The binder, an antibody Fv, covers a patch of loops and helices on a bacterial DUF2442 domain-containing protein. Prolines and other nonpolar side chains lie among charged residues on this surface.

Target sequence: MPRVVKVEPRADYCLYAKFSDGVEGEVDLSQRLFGPVFEPLREVSLFNQASIDEYGVICWPNGADLAPDALHAQLLAAVSVQR

Starting design: VH: QVQLVQSGAEVKKPGASVKVSCKASGYNFTDKWINWMRQAPGQGLEWMGWIMALVDKTTYADKFQGRVTFTLDTSISTAYMELSRLRSDDTAVYYCARLGDGYPSGGEAKWGQGTLVTVSS VL: DVVMTQSPLSLPVTLGQPASISCRSSQSLLEFGGRNFLHWYLQKPGQSPQLLIYLASNRAWGVPDRFSGSGSGTDFTLKISRVEAEDVGVYYCMQDFDYPITFGQGTKLEIK

Backbone model:
Amino acid sequence: MPRVVKVEPRADYCLYAKFSDGVEGEVDLSQRLFGPVFEPLREVSLFNQASIDEYGVICWPNGADLAPDALHAQLLAAVSVQR
Amino acid sequence: QVQLVQSGAEVKKPGASVKVSCKASGYNFTDKWINWMRQAPGQGLEWMGWIMALVDKTTYADKFQGRVTFTLDTSISTAYMELSRLRSDDTAVYYCARLGDGYPSGGEAKWGQGTLVTVSS
Amino acid sequence: DVVMTQSPLSLPVTLGQPASISCRSSQSLLEFGGRNFLHWYLQKPGQSPQLLIYLASNRAWGVPDRFSGSGSGTDFTLKISRVEAEDVGVYYCMQDFDYPITFGQGTKLEIK
């Protein structure tokens, strides 16, 4: 499982993320913040508390997190499109 | 260890209000959602909404909008649910709960013991 | 609202035999990140619900490995490999993918 080693909240519900294998980039979460788990992250003060747990998973205090495999694949696909 | 302890059973008349308390211990109270559910006798579970102190946010299920109020007293780690204009079909056991606690979400859920509210004329 | 439909609603089982409970949702519970926001609870007689399975397939703390969950999207299954007397109660599936949070109708498991 890929591990996140750096996360930085950005404007407009974007995150910068870097994985241990060097895959990195910015992900736009603005269209994914719905439902009981993710909608509360529209509060910027909560969104900005993104951190990395002991398993290398981006997470928030309310229990929301991002699956590392899916995020890693997304960032890899973005690099492939740009070539 | 996480515990949620609720106030005792209540008997109310139609038209009255009831306020159920839920005292939390064993975790940082302000960081987590407190959900409220109810269960009518012999029936399934129904979600009423949730409240979270960290972002000062409350969400009510549409069915209860306008009749239910959730509040918190963070100084004593206690959540409250008040249901007004009670009807006989509000007779139920009311639960507070943490749903989806920790990482990954849902692995550390904990429910209070329930509070029976009986509404009878 | 997301409608959660369980079957069967009544499940008499001989002690030591397997049991299987189905839960179907009216919409996919598969979140963009590849996880299903579907959970299983057991409510033993006279008790509050306790979590068994979270995110479709993960056992909660202290849940025996005879309990397993599977499925994705709209169709989910809870299995008990060998039913024990302590497994008696009502089983509920629950989704927190979309507002409002909803539960299945419940499946009452009894030893016959």

All structures and binding outcomes here are computed, with no experimental measurements behind them. Numbering runs sequentially along each chain, rather than by an antibody scheme. Each trial is made from, and compared with, the best design so far, and its mutations carry forward only where stated.

## Trial 1

Heavy-chain Trp50, in CDR-H2, rests against target Pro40. What is the expected effect of Trp50→Ile on binding?

Prediction: Expected to diminish binding. Isoleucine makes no lasting contact, probably because it cannot reach the proline as the broad indole ring does.

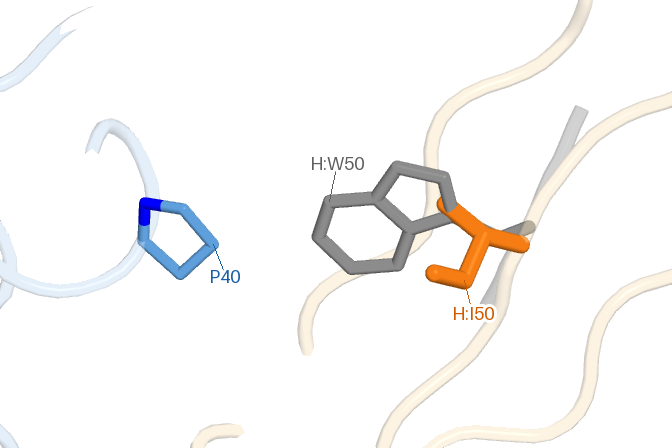
Heavy-chain Trp50→Ile beside target Pro40, with the old side chain gray, the new one orange and the target blue. Throughout, dashed lines are the polar contacts of just the one model drawn; some don't hold up in repeat predictions, and the text doesn't count them.

## Trial 2

Heavy-chain Leu99, in CDR-H3, has no stable target contact. Is Leu99→Lys enhancing, neutral or detrimental for affinity?

Prediction: Enhancing, and the mutation is kept. Lysine only grazes target Val37 and Asn62, but heavy-chain Pro104 now meets target Asp65, and heavy-chain Ser105 hydrogen-bonds to the target backbone at Gly63 and Asp65. The benefit may come from a repositioned loop.

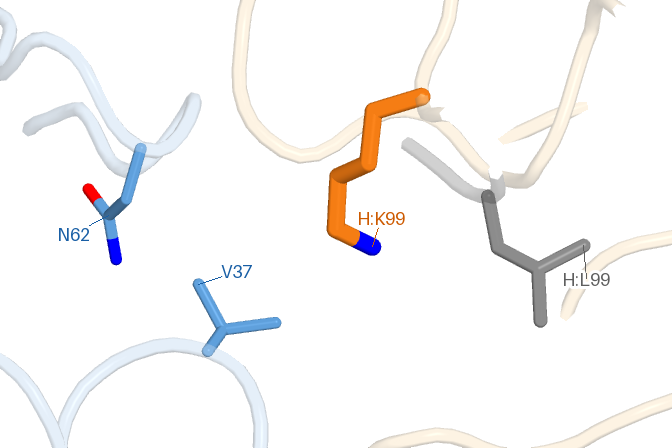
Heavy-chain Leu99→Lys near target Val37 and Asn62.

## Trial 3

Heavy-chain Val55, in CDR-H2, touches target Leu46. Will the target be bound less tightly after Val55→Ile?

Prediction: No, about equally tightly. The longer isoleucine also reaches target Glu43, apparently adding too little to matter.

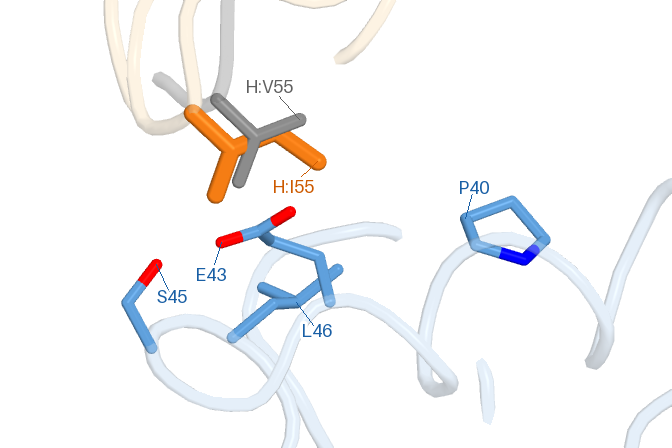
Heavy-chain Val55→Ile near target Glu43 and Leu46.

## Trial 4

Light-chain Glu31, in CDR-L1, forms a salt bridge with target Arg32 and lies against target Phe38. How should Glu31→Met affect binding?

Prediction: Expected to weaken it. Methionine touches target Phe34 and Phe38 but cannot pair with the arginine's charge, a likely cost. CDR-H3 contacts also shift, from target Gly63 and Asp65 to Met1 and Val57.

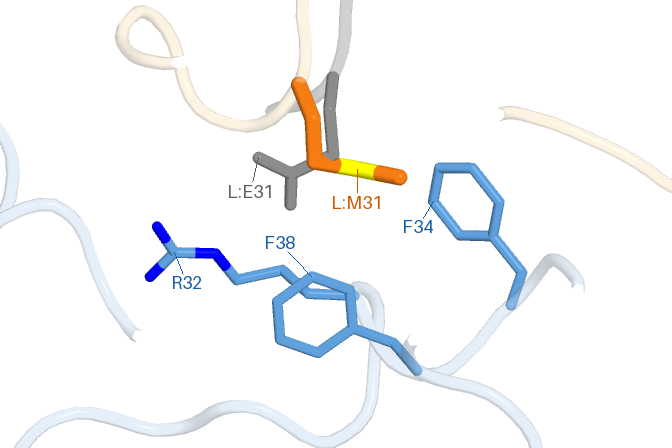
Light-chain Glu31→Met with target Arg32, Phe34 and Phe38.

## Trial 5

Heavy-chain Asp31, in CDR-H1, brushes target Pro61 and Asn62. Is Asp31→Ser helpful, neutral or harmful to affinity?

Prediction: Neutral. Serine makes the same faint contacts, suggesting that the charge here matters little.

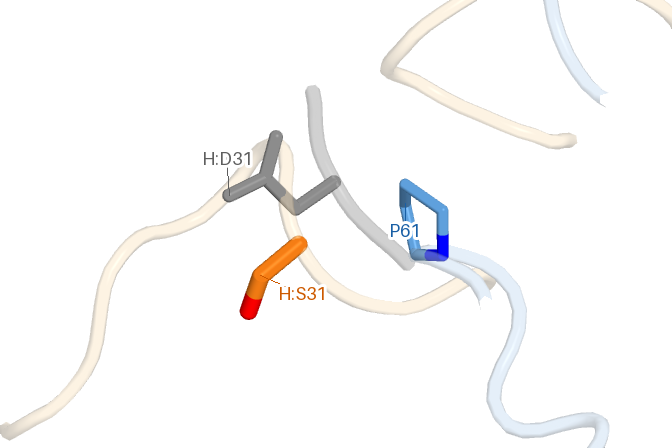
Heavy-chain Asp31→Ser near target Pro61.

## Trial 6

Heavy-chain Tyr103, in CDR-H3, has no consistent hold on the target. Does Tyr103→Ile loosen binding?

Prediction: No, binding stays about the same. Isoleucine also finds no lasting partner, so the interface seems to lose little.

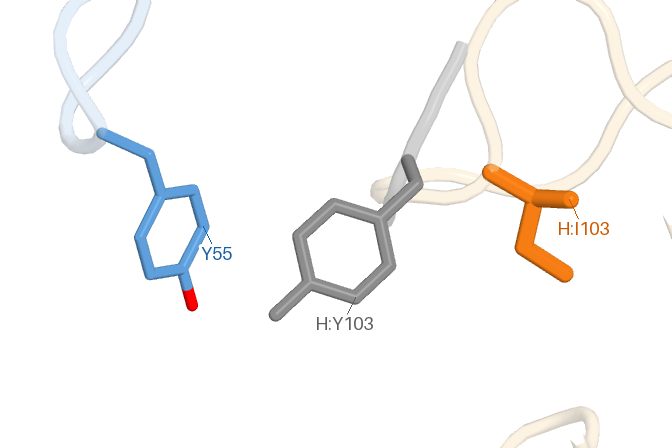
Heavy-chain Tyr103→Ile with target Tyr55.

## Trial 7

Heavy-chain Trp50 contacts target Pro40. Light-chain Arg35, in CDR-L1, touches target Ala67 and holds target Asp65 through a salt bridge and a hydrogen bond to its backbone. What is expected from Trp50→Leu with Arg35→Tyr?

Prediction: Essentially no effect on binding. Leucine only skims target Pro36, while tyrosine hydrogen-bonds to target Asp65 and lies along Asp65, Leu66 and Ala67. Heavy-chain Trp33 loses target Pro40 and Asn62 as CDR-H2 residues make new contacts there. Gains and losses may cancel, though neither mutation is tested alone.

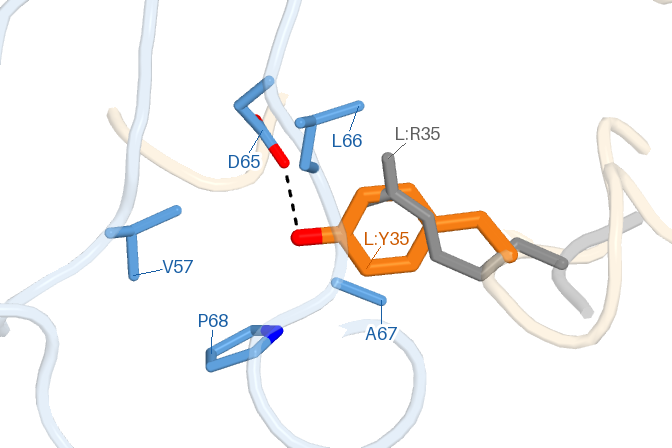
Light-chain Arg35→Tyr beside target Asp65, Leu66 and Ala67.

## Trial 8

Heavy-chain Leu54, in CDR-H2, meets target Pro61, and light-chain Phe37, in CDR-L1, covers target Val37 and Phe38. How would Leu54→Asp with Phe37→Met be classed for affinity?

Prediction: Detrimental. Aspartate scarcely reaches target Gln49 and Pro61, methionine retains only target Val37, and CDR-H3 contacts rearrange. Both mutations reduce nonpolar packing, so either could be responsible.

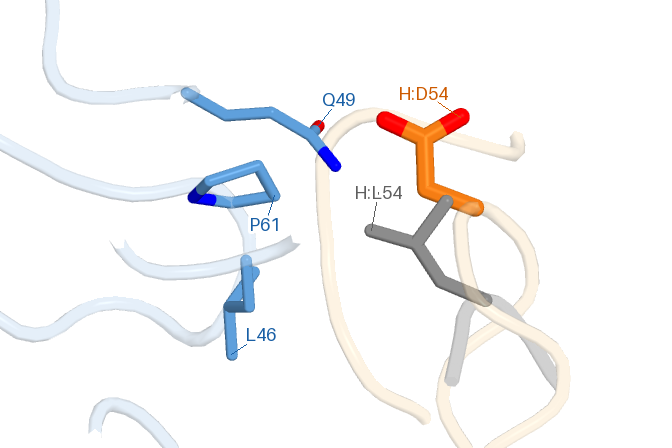
Heavy-chain Leu54→Asp near target Leu46, Gln49 and Pro61.

## Trial 9

Light-chain Ile101, in CDR-L3, sits against target Pro36. Will the target be held less tightly after Ile101→Phe?

Prediction: Yes, far less tightly. No reliable bound arrangement emerges, so the new contacts are unknown. The rigid ring may be too bulky for this space.

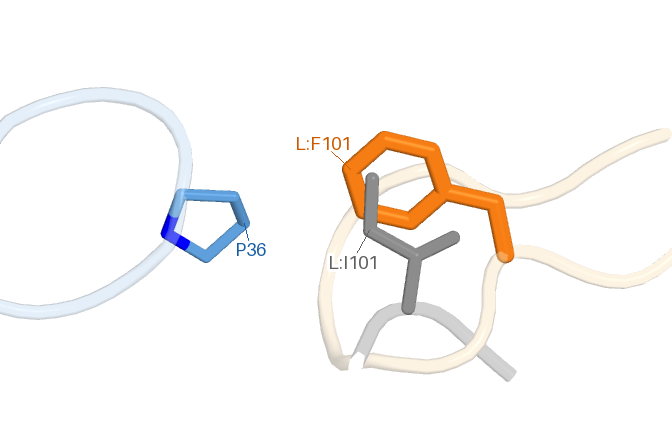
Light-chain Ile101→Phe with target Pro36.

## Trial 10

In light-chain CDR-L3, Asp98 grazes target Gly35 and Pro36, while Tyr99 lies across both and target Glu39, to which it hydrogen-bonds. What should Asp98→Asn with Tyr99→Glu do to binding?

Prediction: Expected to diminish it greatly. The antibody cannot be placed with confidence. Swapping an aromatic ring for a negative charge beside target Glu39 is a plausible cause, although the asparagine may contribute.

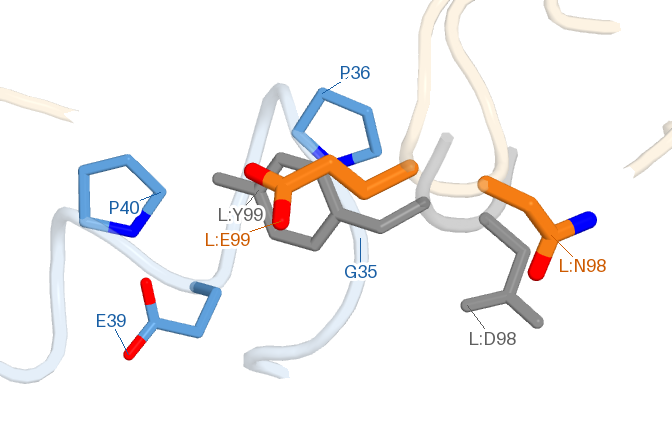
Light-chain Asp98→Asn and Tyr99→Glu with target Gly35, Pro36 and Glu39.

## Trial 11

Light-chain Tyr99 spans target Gly35, Pro36 and Glu39. Is Tyr99→Pro alone enhancing, neutral or detrimental for affinity?

Prediction: Strongly detrimental, with no dependable model of the complex. Proline lacks the aromatic face and hydroxyl that appear to suit this spot, and it may also distort the loop.

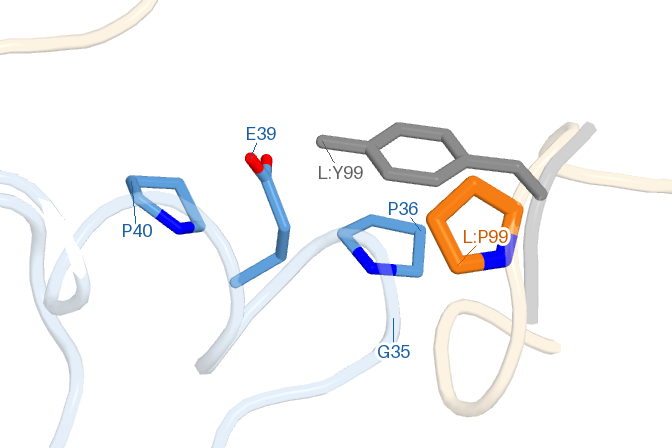
Light-chain Tyr99→Pro, laid onto the earlier design's pose, with target Gly35, Pro36 and Glu39.

## Trial 12

Heavy-chain Trp33, in CDR-H1, leans on target Pro40 and Asn62. Will binding be less tight after Trp33→Met?

Prediction: No, tighter, and this becomes the best design so far. Methionine keeps both contacts. Heavy-chain Tyr103 gains target Val57 and Asp65, while heavy-chain Pro104 and Ser105 lose their hold. The flexible side chain may let neighboring CDR-H3 settle differently.

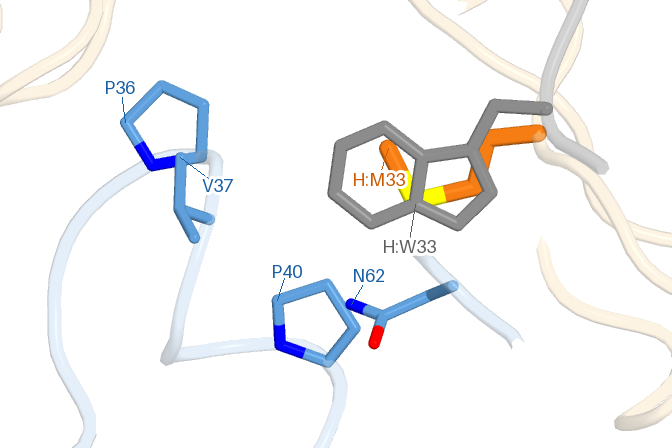
Heavy-chain Trp33→Met beside target Pro40 and Asn62.

## Trial 13

Heavy-chain Glu108, in CDR-H3, makes no persistent target contact. What effect is expected from Glu108→Phe?

Prediction: No appreciable change in binding. Phenylalanine does not engage the target either. The salt bridge between heavy-chain Lys57 and target Glu39 disappears, suggesting that it is dispensable.

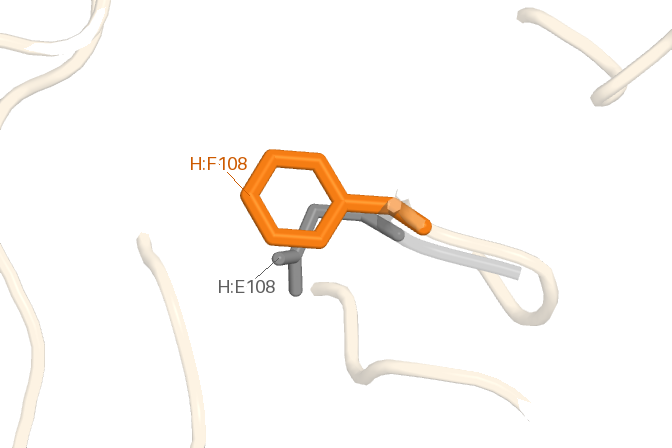
Heavy-chain Glu108→Phe, with no target residue close enough to draw.

## Trial 14

Heavy-chain Val55 now touches target Glu43 and Leu46, while light-chain Asn36, in CDR-L1, has no regular target partner. How would Val55→Ile with Asn36→Ser be classed for affinity?

Prediction: Enhancing, and both mutations carry forward. Isoleucine keeps the same partners, serine gains none, and light-chain Asp96 picks up target Val37. Val55→Ile alone is neutral in an earlier design, hinting at an indirect role for serine, but the changed background leaves the credit uncertain.

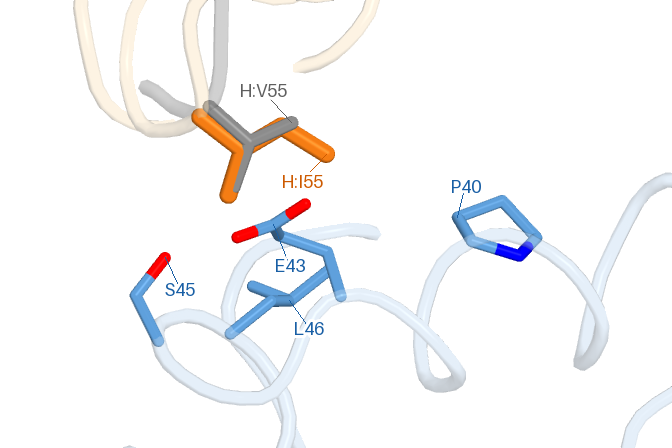
Heavy-chain Val55→Ile with target Pro40, Glu43, Ser45 and Leu46.

## Trial 15

Heavy-chain Met52, in CDR-H2, nestles against target Leu46, Pro61 and Asn62, and heavy-chain Lys99 brushes target Val37, Asn62 and Gly63. Is the target bound less tightly after Met52→His with Lys99→Tyr?

Prediction: Yes, less tightly. Histidine hardly reaches target Asn62, tyrosine meets target Pro36, and light-chain Glu31 and Asp96 lose target Phe38 and Val37, respectively. Lost methionine packing may be the cause, but so may removal of the lysine.

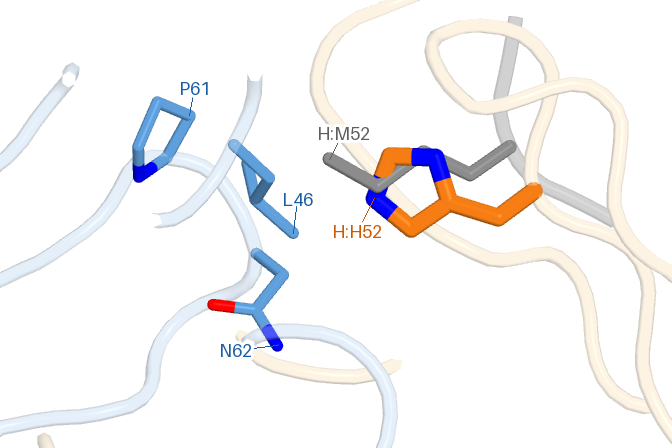
Heavy-chain Met52→His near target Leu46, Pro61 and Asn62.

## Trial 16

Light-chain Phe97, in CDR-L3, rests on target Phe34. What is the expected effect of Phe97→Tyr?

Prediction: Expected to leave binding much the same. The aromatic contact survives, and the hydroxyl seems to add nothing.

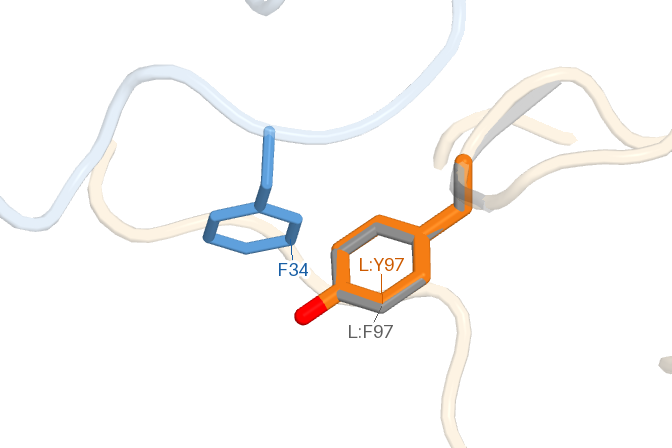
Light-chain Phe97→Tyr beside target Phe34.

## Trial 17

Heavy-chain Met52 contacts target Leu46, Pro61 and Asn62, while heavy-chain Pro104, in CDR-H3, skims target Asp65. Is Met52→His with Pro104→His enhancing, neutral or detrimental for affinity?

Prediction: Detrimental. Heavy-chain His52 only grazes target Leu46 and Asn62, His104 remains marginal at target Asp65, and light-chain Glu31 again loses target Phe38. Two setbacks sharing Met52→His point toward lost packing there, without isolating it.

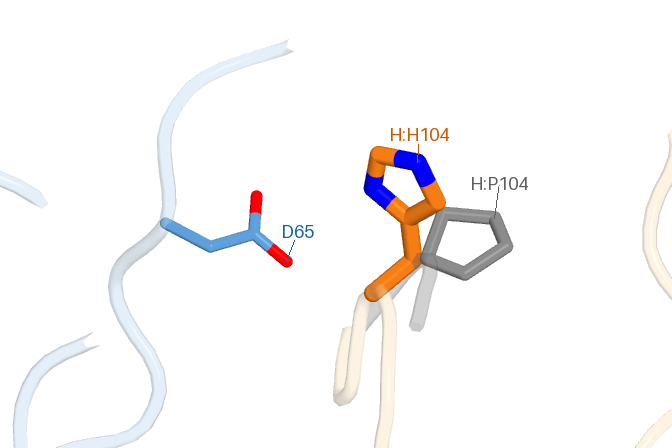
Heavy-chain Pro104→His near target Asp65.

## Which design ranks highest?

The design from trial 14 is predicted to bind far better than the start. It carries heavy-chain Trp33→Met, Val55→Ile and Leu99→Lys, plus light-chain Asn36→Ser, and its interface is modelled with confidence.

Final design: VH: QVQLVQSGAEVKKPGASVKVSCKASGYNFTDKMINWMRQAPGQGLEWMGWIMALIDKTTYADKFQGRVTFTLDTSISTAYMELSRLRSDDTAVYYCARKGDGYPSGGEAKWGQGTLVTVSS VL: DVVMTQSPLSLPVTLGQPASISCRSSQSLLEFGGRSFLHWYLQKPGQSPQLLIYLASNRAWGVPDRFSGSGSGTDFTLKISRVEAEDVGVYYCMQDFDYPITFGQGTKLEIK

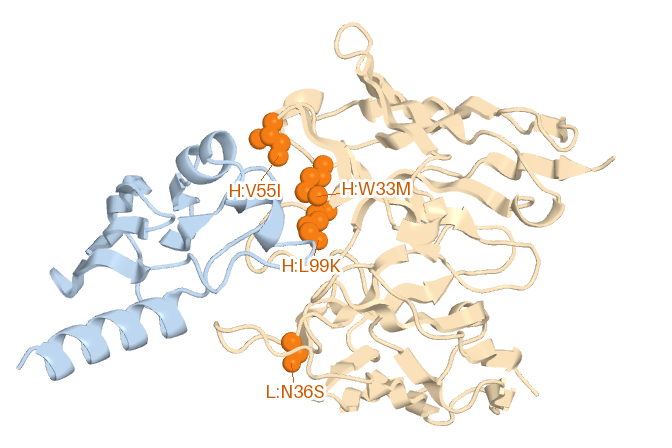
The final complex, with the target pale blue, the binder pale orange and side chains that differ from the start as orange spheres.

## What does this target want from a binder?

The predictions favor close, well-sized packing around the target's prolines. In the light chain, that means Tyr99 across target Gly35, Pro36 and Glu39, and aliphatic Ile101 beside Pro36. Acidic light-chain Glu31 suits target Arg32, and either phenylalanine or tyrosine at light-chain position 97 suits target Phe34.

In the heavy chain, they favor large Trp50 and flexible Met33 at target Pro40, and lysine over leucine at position 99. Paired mutations more tentatively support nonpolar heavy-chain Met52 and Leu54 at target Pro61, and aromatic light-chain Phe37 at target Val37 and Phe38.

The largest predicted losses come with phenylalanine at light-chain position 101 or with variants that replace light-chain Tyr99, so these are the first changes to avoid. Removing the charge facing target Arg32, or shrinking heavy-chain Trp50 to isoleucine, is also disfavored.